# Mutating a helical minibinder against the ATP synthase epsilon chain

A phenylalanine on a loop marks one edge of this site on the ATP synthase epsilon chain of Buchnera aphidicola. Beside it, strands present a patch of leucine, isoleucine and valine, bordered by acidic and polar side chains. All structures and binding effects described here are predictions, with no measurement behind them.

Target sequence: MNNNKVYSLNVVSFEKIIFNDFVKKIQVSGSEGELGIYPGHLQLLSLIKPGPLLILDDHDYQHVIYISGGIIEVQPTVVSILADTAIRGLDLDLNVVLDKKLKLENKISNVDCIDRNDVIQQLSCELAKLRVIEMFKNQYIKKNN

Starting binder, 72 residues: MSDEERRERAEMRAFLQQKRARSLFMIEVNGRLAEEARRAGDAELEARSRRNVFLYKVQLEFAERFLANLAQ

Predicted structure:
Amino acid sequence: MNNNKVYSLNVVSFEKIIFNDFVKKIQVSGSEGELGIYPGHLQLLSLIKPGPLLILDDHDYQHVIYISGGIIEVQPTVVSILADTAIRGLDLDLNVVLDKKLKLENKISNVDCIDRNDVIQQLSCELAKLRVIEMFKNQYIKKNN
Amino acid sequence: MSDEERRERAEMRAFLQQKRARSLFMIEVNGRLAEEARRAGDAELEARSRRNVFLYKVQLEFAERFLANLAQ
């Protein structure tokens, strides 16, 4: 039975070590779609797109972390994520994210938008933060009910 | 190797090289700050600066390991 197997996960950003513990599985946004990493997963080195990092830890707690981008390395017993920015769902401010999203949407609507690809990338990051906030709130609501 | 795969690996290499360079820089800056804090008797600043050196060394190790993996 492999449902109790774990591996070590390290999540590191420029500012700090965000997560360092044993986990049962994670899900992260890969270059071609969502990647689910379970014990025994093939070795892999891949880019991470803006999106949620979902973690089921050894105690069956779920963690939700926003990742702005980075690289994941999968080894037999250790998975390492080196990220640009990693923010726990707990630490994201919905009003700040919504305000920036609105400003970016207004920029795209402007007929004179010169840096459209850059604005689209920034909007993708804010949308990823919204997904993380929603996932965190749903987990919190279920556990407290 | 496809063109998309080649582009992804180049992007990963550029990201890792930038991380490596910044980690080396921050190790030096925080190492000097720790020594200055030690000489001044500022134990809190010294401890914080040495913890930062440790953290940037961890990032450096990951960046270098990932670069070696990518070179295969």

The binder lays two helices across the site. From the first, M12 lies against target L45, S46, L47 and I71. From the second, F62 covers target V12 and L82, while F66 meets target L45 and I71. Binder Q59 hydrogen-bonds to the backbone of target S13 and F14, the loop phenylalanine, and binder R65 forms a salt bridge with target E73.

Each step mutates the parent sequence, meaning the best design so far, and is compared with it.

## Step 1: F62M

F62M is predicted to be beneficial. The methionine keeps the ring's contacts with target V12, S80 and L82 but gives up target N10, and binder K19 leaves target F14. Lost contacts alone do not explain a gain, though a flexible, nonpolar chain may fit this strand surface more easily than a rigid ring. M62 is carried forward.

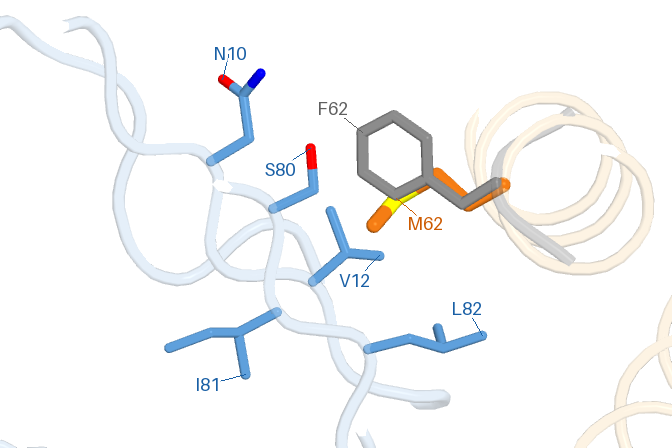
F62M beside target N10, V12, S80, I81 and L82, with the old side chain in gray, the new one in orange and target residues in blue. In every panel, a dashed line is a polar contact in that particular model; only those that persist from model to model count as bonds in the text.

## Step 2: E4I, M12G and F66Q

With E4I, M12G and F66Q, the modelled interface deteriorates sharply. The binder adopts a different pose, in which G12 only grazes target E15 and I17, and Q66 hydrogen-bonds to the backbone of target F14 and A83. Position 4 has no steady contact either way. Removing two large nonpolar side chains from target L45 and I71 plausibly unseats the binder.

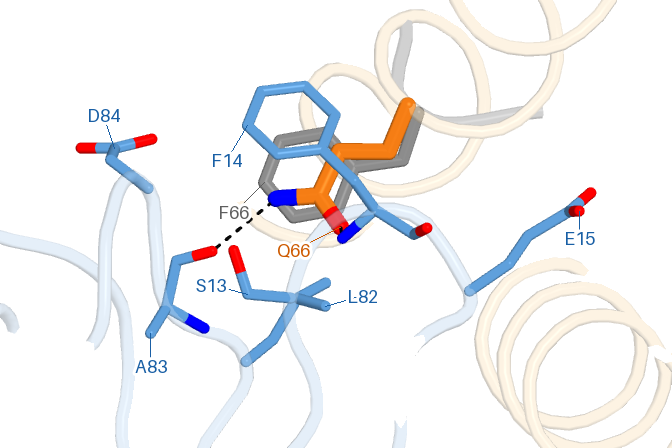
F66Q near target F14 and A83, with the old binder laid onto the new pose.

## Step 3: S23A, F25R and V53I

Combining S23A, F25R and V53I gives a better predicted binder. None of these positions holds a steady target contact, before or after. Elsewhere, binder R22 gains a salt bridge with target D84, M62 reaches target I81, and L55 leaves target I17. The effect seems indirect, perhaps through helix stability or positioning, and no single mutation can be credited. All three join the parent sequence.

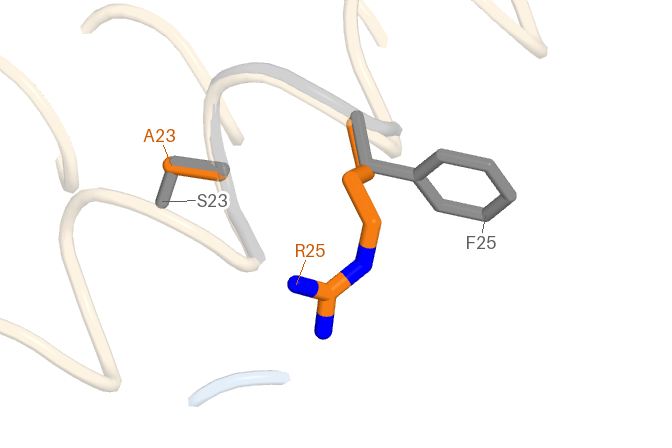
S23A and F25R, with no target residue close enough to be drawn.

## Step 4: E8G, L55F and L70A

E8G, L55F and L70A together are predicted to be strongly deleterious. Glycine loses the hydrogen bond from E8 to target S31, and A70 scarcely reaches target L45. Whereas L55 rests against target E15 and K16, F55 only brushes target E15 and I17. With several contacts thinning at once, the blame cannot be divided.

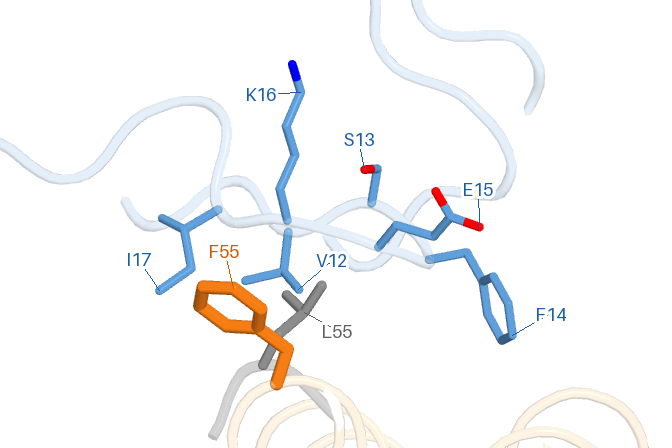
L55F beside the target stretch from V12 to I17.

## Step 5: F15L, V29I and F54Y

The modelled interface improves with F15L, V29I and F54Y. L15 keeps only target I71, where F15 also touches target G70, L82 and D84. Position 29 has no steady contact, and position 54 still just skims target I17. Binder Q59 gains target L82, while R22 loses its salt bridge. These contacts do not clearly explain the gain, and all three mutations are carried forward together.

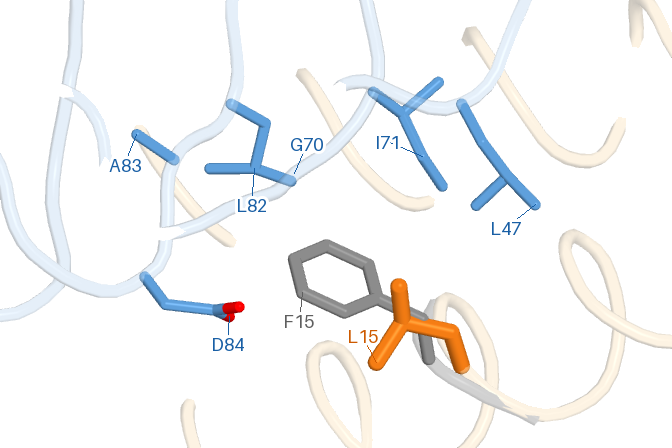
F15L among target G70, I71, L82 and D84.

## Step 6: R22Q, M62N and R65Y

R22Q, M62N and R65Y make a far poorer predicted binder, for which no reliable placement emerges. In the parent sequence, R22 touches target F14, M62 covers target V12 and L82, and R65 pairs with target E73. Putting a polar amide on nonpolar surface and removing a salt bridge could each be costly.

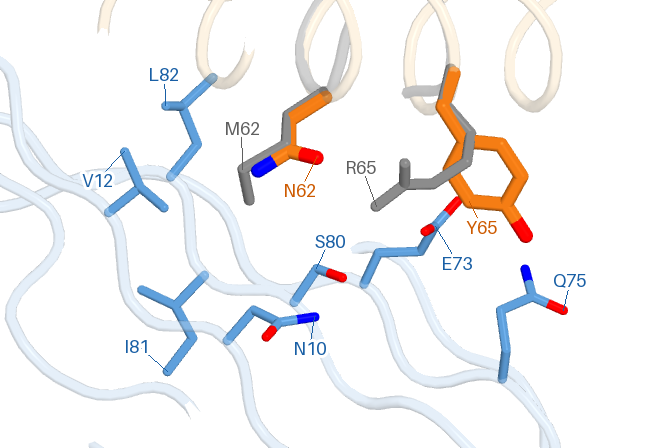
M62N and R65Y near target V12, E73, S80 and L82, with the variant laid onto the earlier design's pose.

## Step 7: E8W

On its own, E8W is predicted to be deleterious. The glutamate hydrogen-bonds to target S31 and the backbone of target L47, whereas tryptophan makes only glancing contact with L47. In this pose, bulk appears to be no substitute for a hydrogen-bond acceptor.

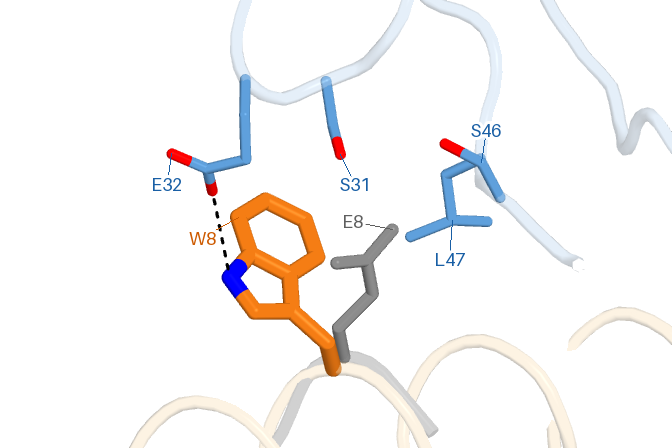
E8W beside target S31, E32, S46 and L47.

## Step 8: L15E, V58S and L70N

Under L15E, V58S and L70N, the modelled interface deteriorates. Binder E15 trades contact with target I71 for a place near target D84, where like charges may repel. S58 lets go of target V12, although N70 still touches target L45. Both the repulsion and the lost nonpolar contacts could contribute.

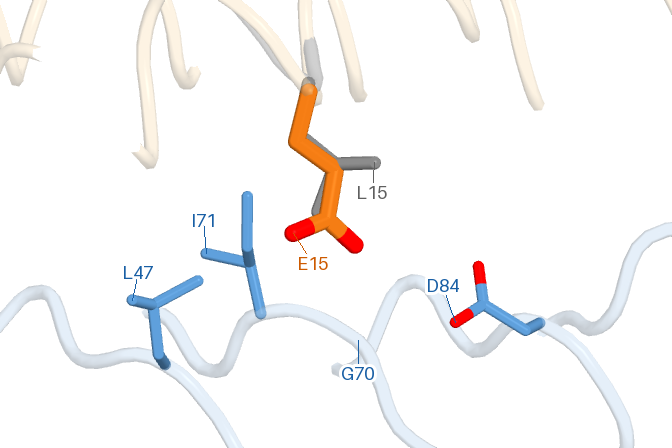
L15E near target I71 and D84.

## Step 9: L15K, Y54F and L70V

L15K, Y54F and L70V are predicted to be neutral as a set. K15 rests against target L47 instead of I71, F54 remains at the fringe of target I17, and V70 keeps target L45. These positions seem to have some latitude, unless opposing effects cancel. The parent sequence stays.

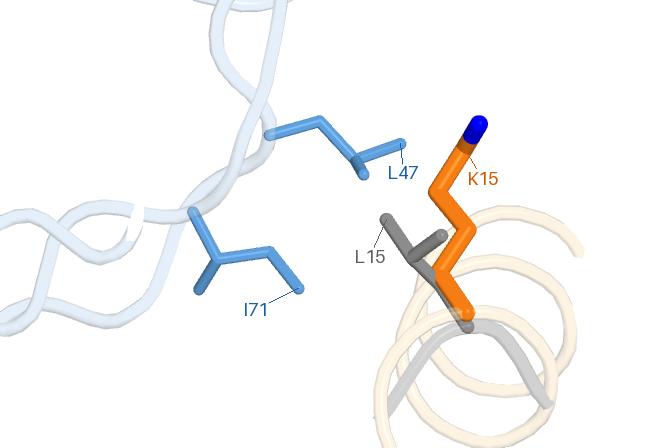
L15K beside target L47 and I71.

## Step 10: M12Q, R22Q and F66L

The variant with M12Q, R22Q and F66L is a much poorer predicted binder. It finds no convincing pose, so its contacts cannot be read. Position 12 turns polar and position 66 shrinks, which probably weakens the cover over target L45 and I71. The R22 contact with target F14 is also at stake.

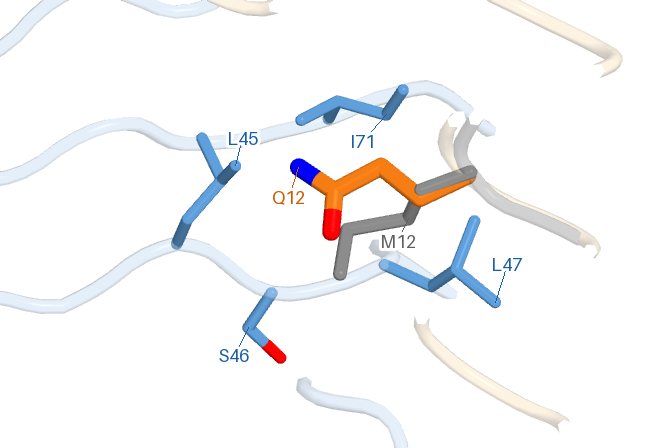
M12Q near target L45, S46, L47 and I71, with the variant laid onto the earlier design's pose.

## Step 11: E11L, L55I and L70F

E11L, L55I and L70F cause a large deterioration in the modelled interface. The binder docks differently: position 11 moves from target L47 to I17, position 55 moves from target E15 and K16 to L45, L47 and I71, and position 70 loses target L45. The added nonpolar surface may encourage a competing arrangement.

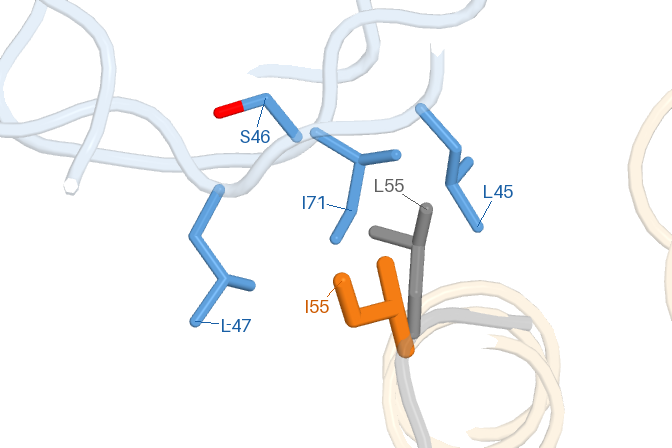
L55I near target L45, L47 and I71, with the old binder laid onto the new pose.

## Step 12: L15M, K19D and F66V

Together, L15M, K19D and F66V are predicted to be highly deleterious, and the binder's placement becomes uncertain. K19 forms a salt bridge with target D84 in the parent sequence, so aspartate would turn attraction into repulsion. Valine is also probably too short to span target L45, I71 and L82 as F66 does. The part played by L15M is unknown.

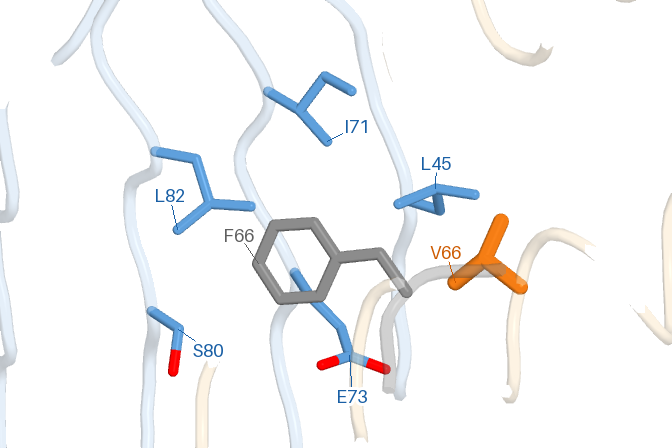
F66V among target L45, I71, E73, S80 and L82.

## Step 13: E11Y, M12A and L70Y

The modelled interface deteriorates greatly with E11Y, M12A and L70Y. The tyrosines keep the existing contacts, Y11 with target L47 and Y70 with target L45. A12, however, retains only target L47, and binder E8 loses its backbone hydrogen bond there. Losing the methionine's reach is the likeliest cause, though it is not tested alone.

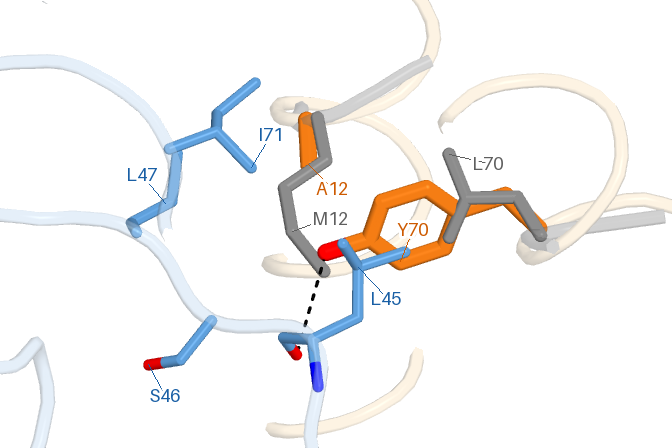
M12A and L70Y beside target L45, S46, L47 and I71.

## Step 14: L55V

L55V yields a poorer predicted binder. The shorter side chain keeps target K16 but loses target E15. Nearby, binder V58 releases target V12 and M62 releases target I81, although Q59 picks up target V12. Leucine may help seat this stretch of the second helix.

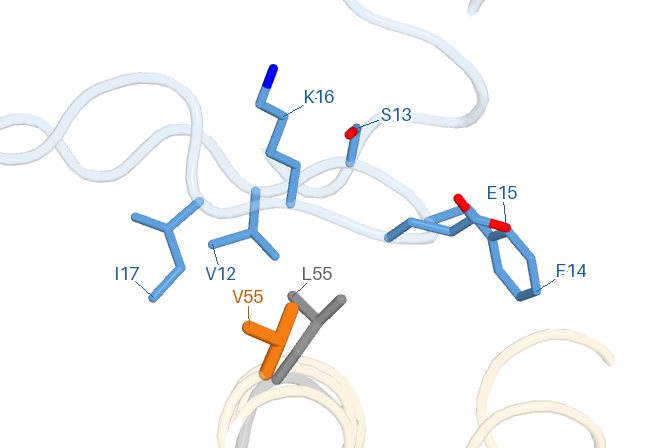
L55V beside target E15, K16 and I17.

## Step 15: E8W, K19S and Q59A

The predicted effect of E8W, K19S and Q59A is neutral, but the pose changes. W8 now lies against target K16, S19 loses the salt bridge to target D84, and A59 touches target I71 in place of the F14 loop. This rearrangement says little about whether those polar contacts are dispensable in the original pose. The parent sequence is retained.

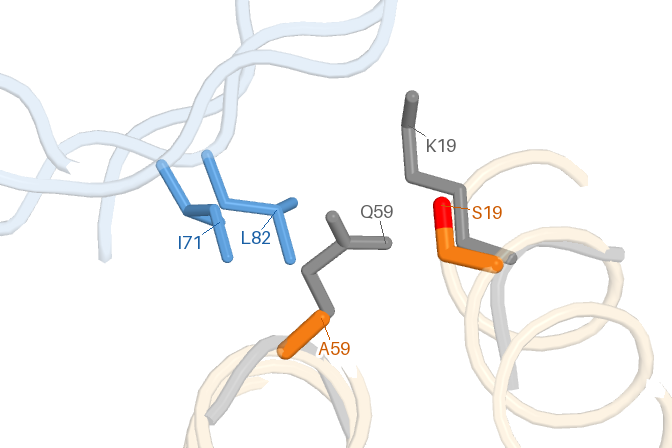
Q59A and K19S near target I71 and L82, with the old binder laid onto the new pose.

## Step 16: L55K

L55K is predicted to be deleterious. Lysine touches target E15 and hydrogen-bonds to its backbone, but loses target K16. As with valine, binder V58 and M62 lose target V12 and I81, respectively. The new bond apparently fails to make up for leucine's fit.

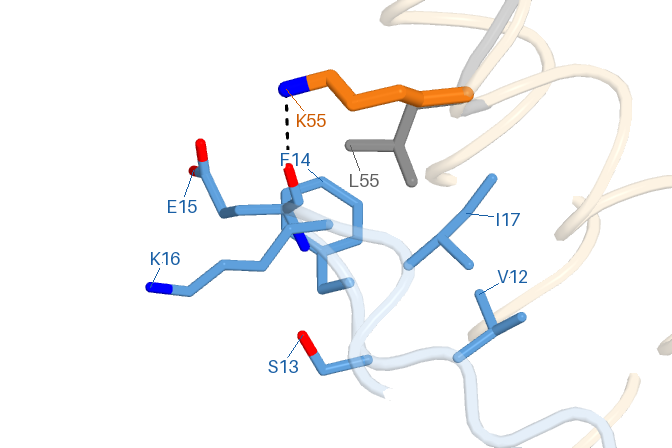
L55K beside target E15, K16 and I17.

## Step 17: E8Y, R22Y and M62I

E8Y, R22Y and M62I produce a far poorer predicted binder, without a dependable pose. The mutations remove the E8 carboxylate that bonds to target S31, replace R22 beside target F14, and put a branched side chain over target V12 and L82. Any of these could be responsible.

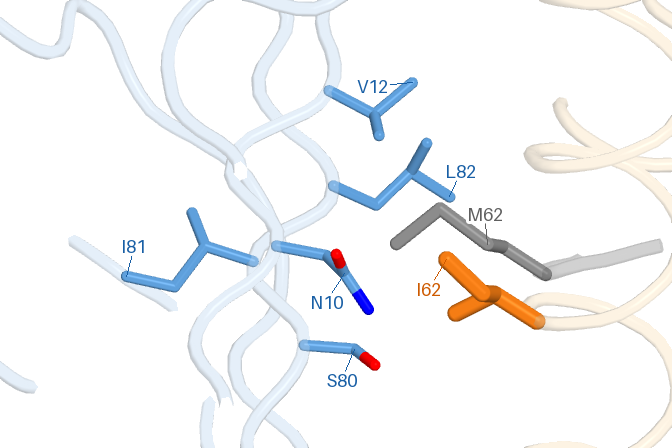
M62I among target V12, S80, I81 and L82.

## What this target wants from a binder

The best design comes from step 5 and carries F15L, S23A, F25R, V29I, V53I, F54Y and F62M. It is a far better predicted binder than the start, and its interface is modelled with confidence.

Final sequence: MSDEERRERAEMRALLQQKRARALRMIEINGRLAEEARRAGDAELEARSRRNIYLYKVQLEMAERFLANLAQ

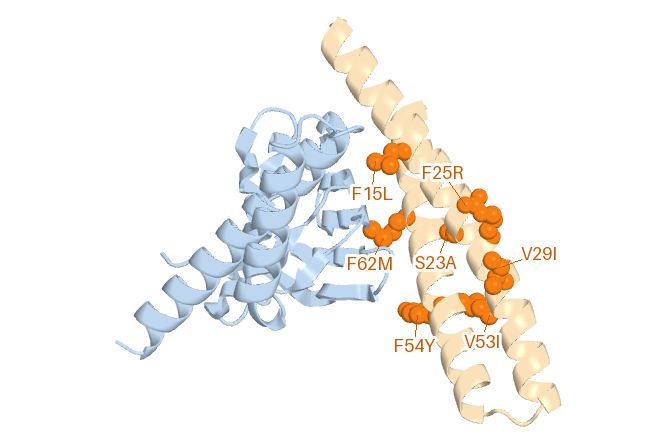
The final complex, with the target in pale blue, the binder in pale orange and side chains that differ from the start as orange spheres.

The predictions favor large nonpolar side chains at the center: binder M12 and F66 over target L45 and I71, and M62 over target V12 and L82. Every variant altering position 12 or 66 is a far poorer predicted binder, although each carries other mutations too. Single mutations support methionine over phenylalanine at 62, and leucine over valine or lysine at 55.

At the rim, the predictions favor matched polar partners. Binder E8 bonds to target S31 and the L47 backbone, and outperforms tryptophan when changed alone. With less direct evidence, the favored pose also pairs binder K19 with target D84, R65 with target E73, and Q59 with the backbone at target S13 and F14.

The models argue against shrinking the central side chains or making them polar, and against acidic residues at binder positions 15 and 19, near target D84. Extra aromatic bulk at the rim brings no clear benefit, while positions away from the interface remain worth exploring.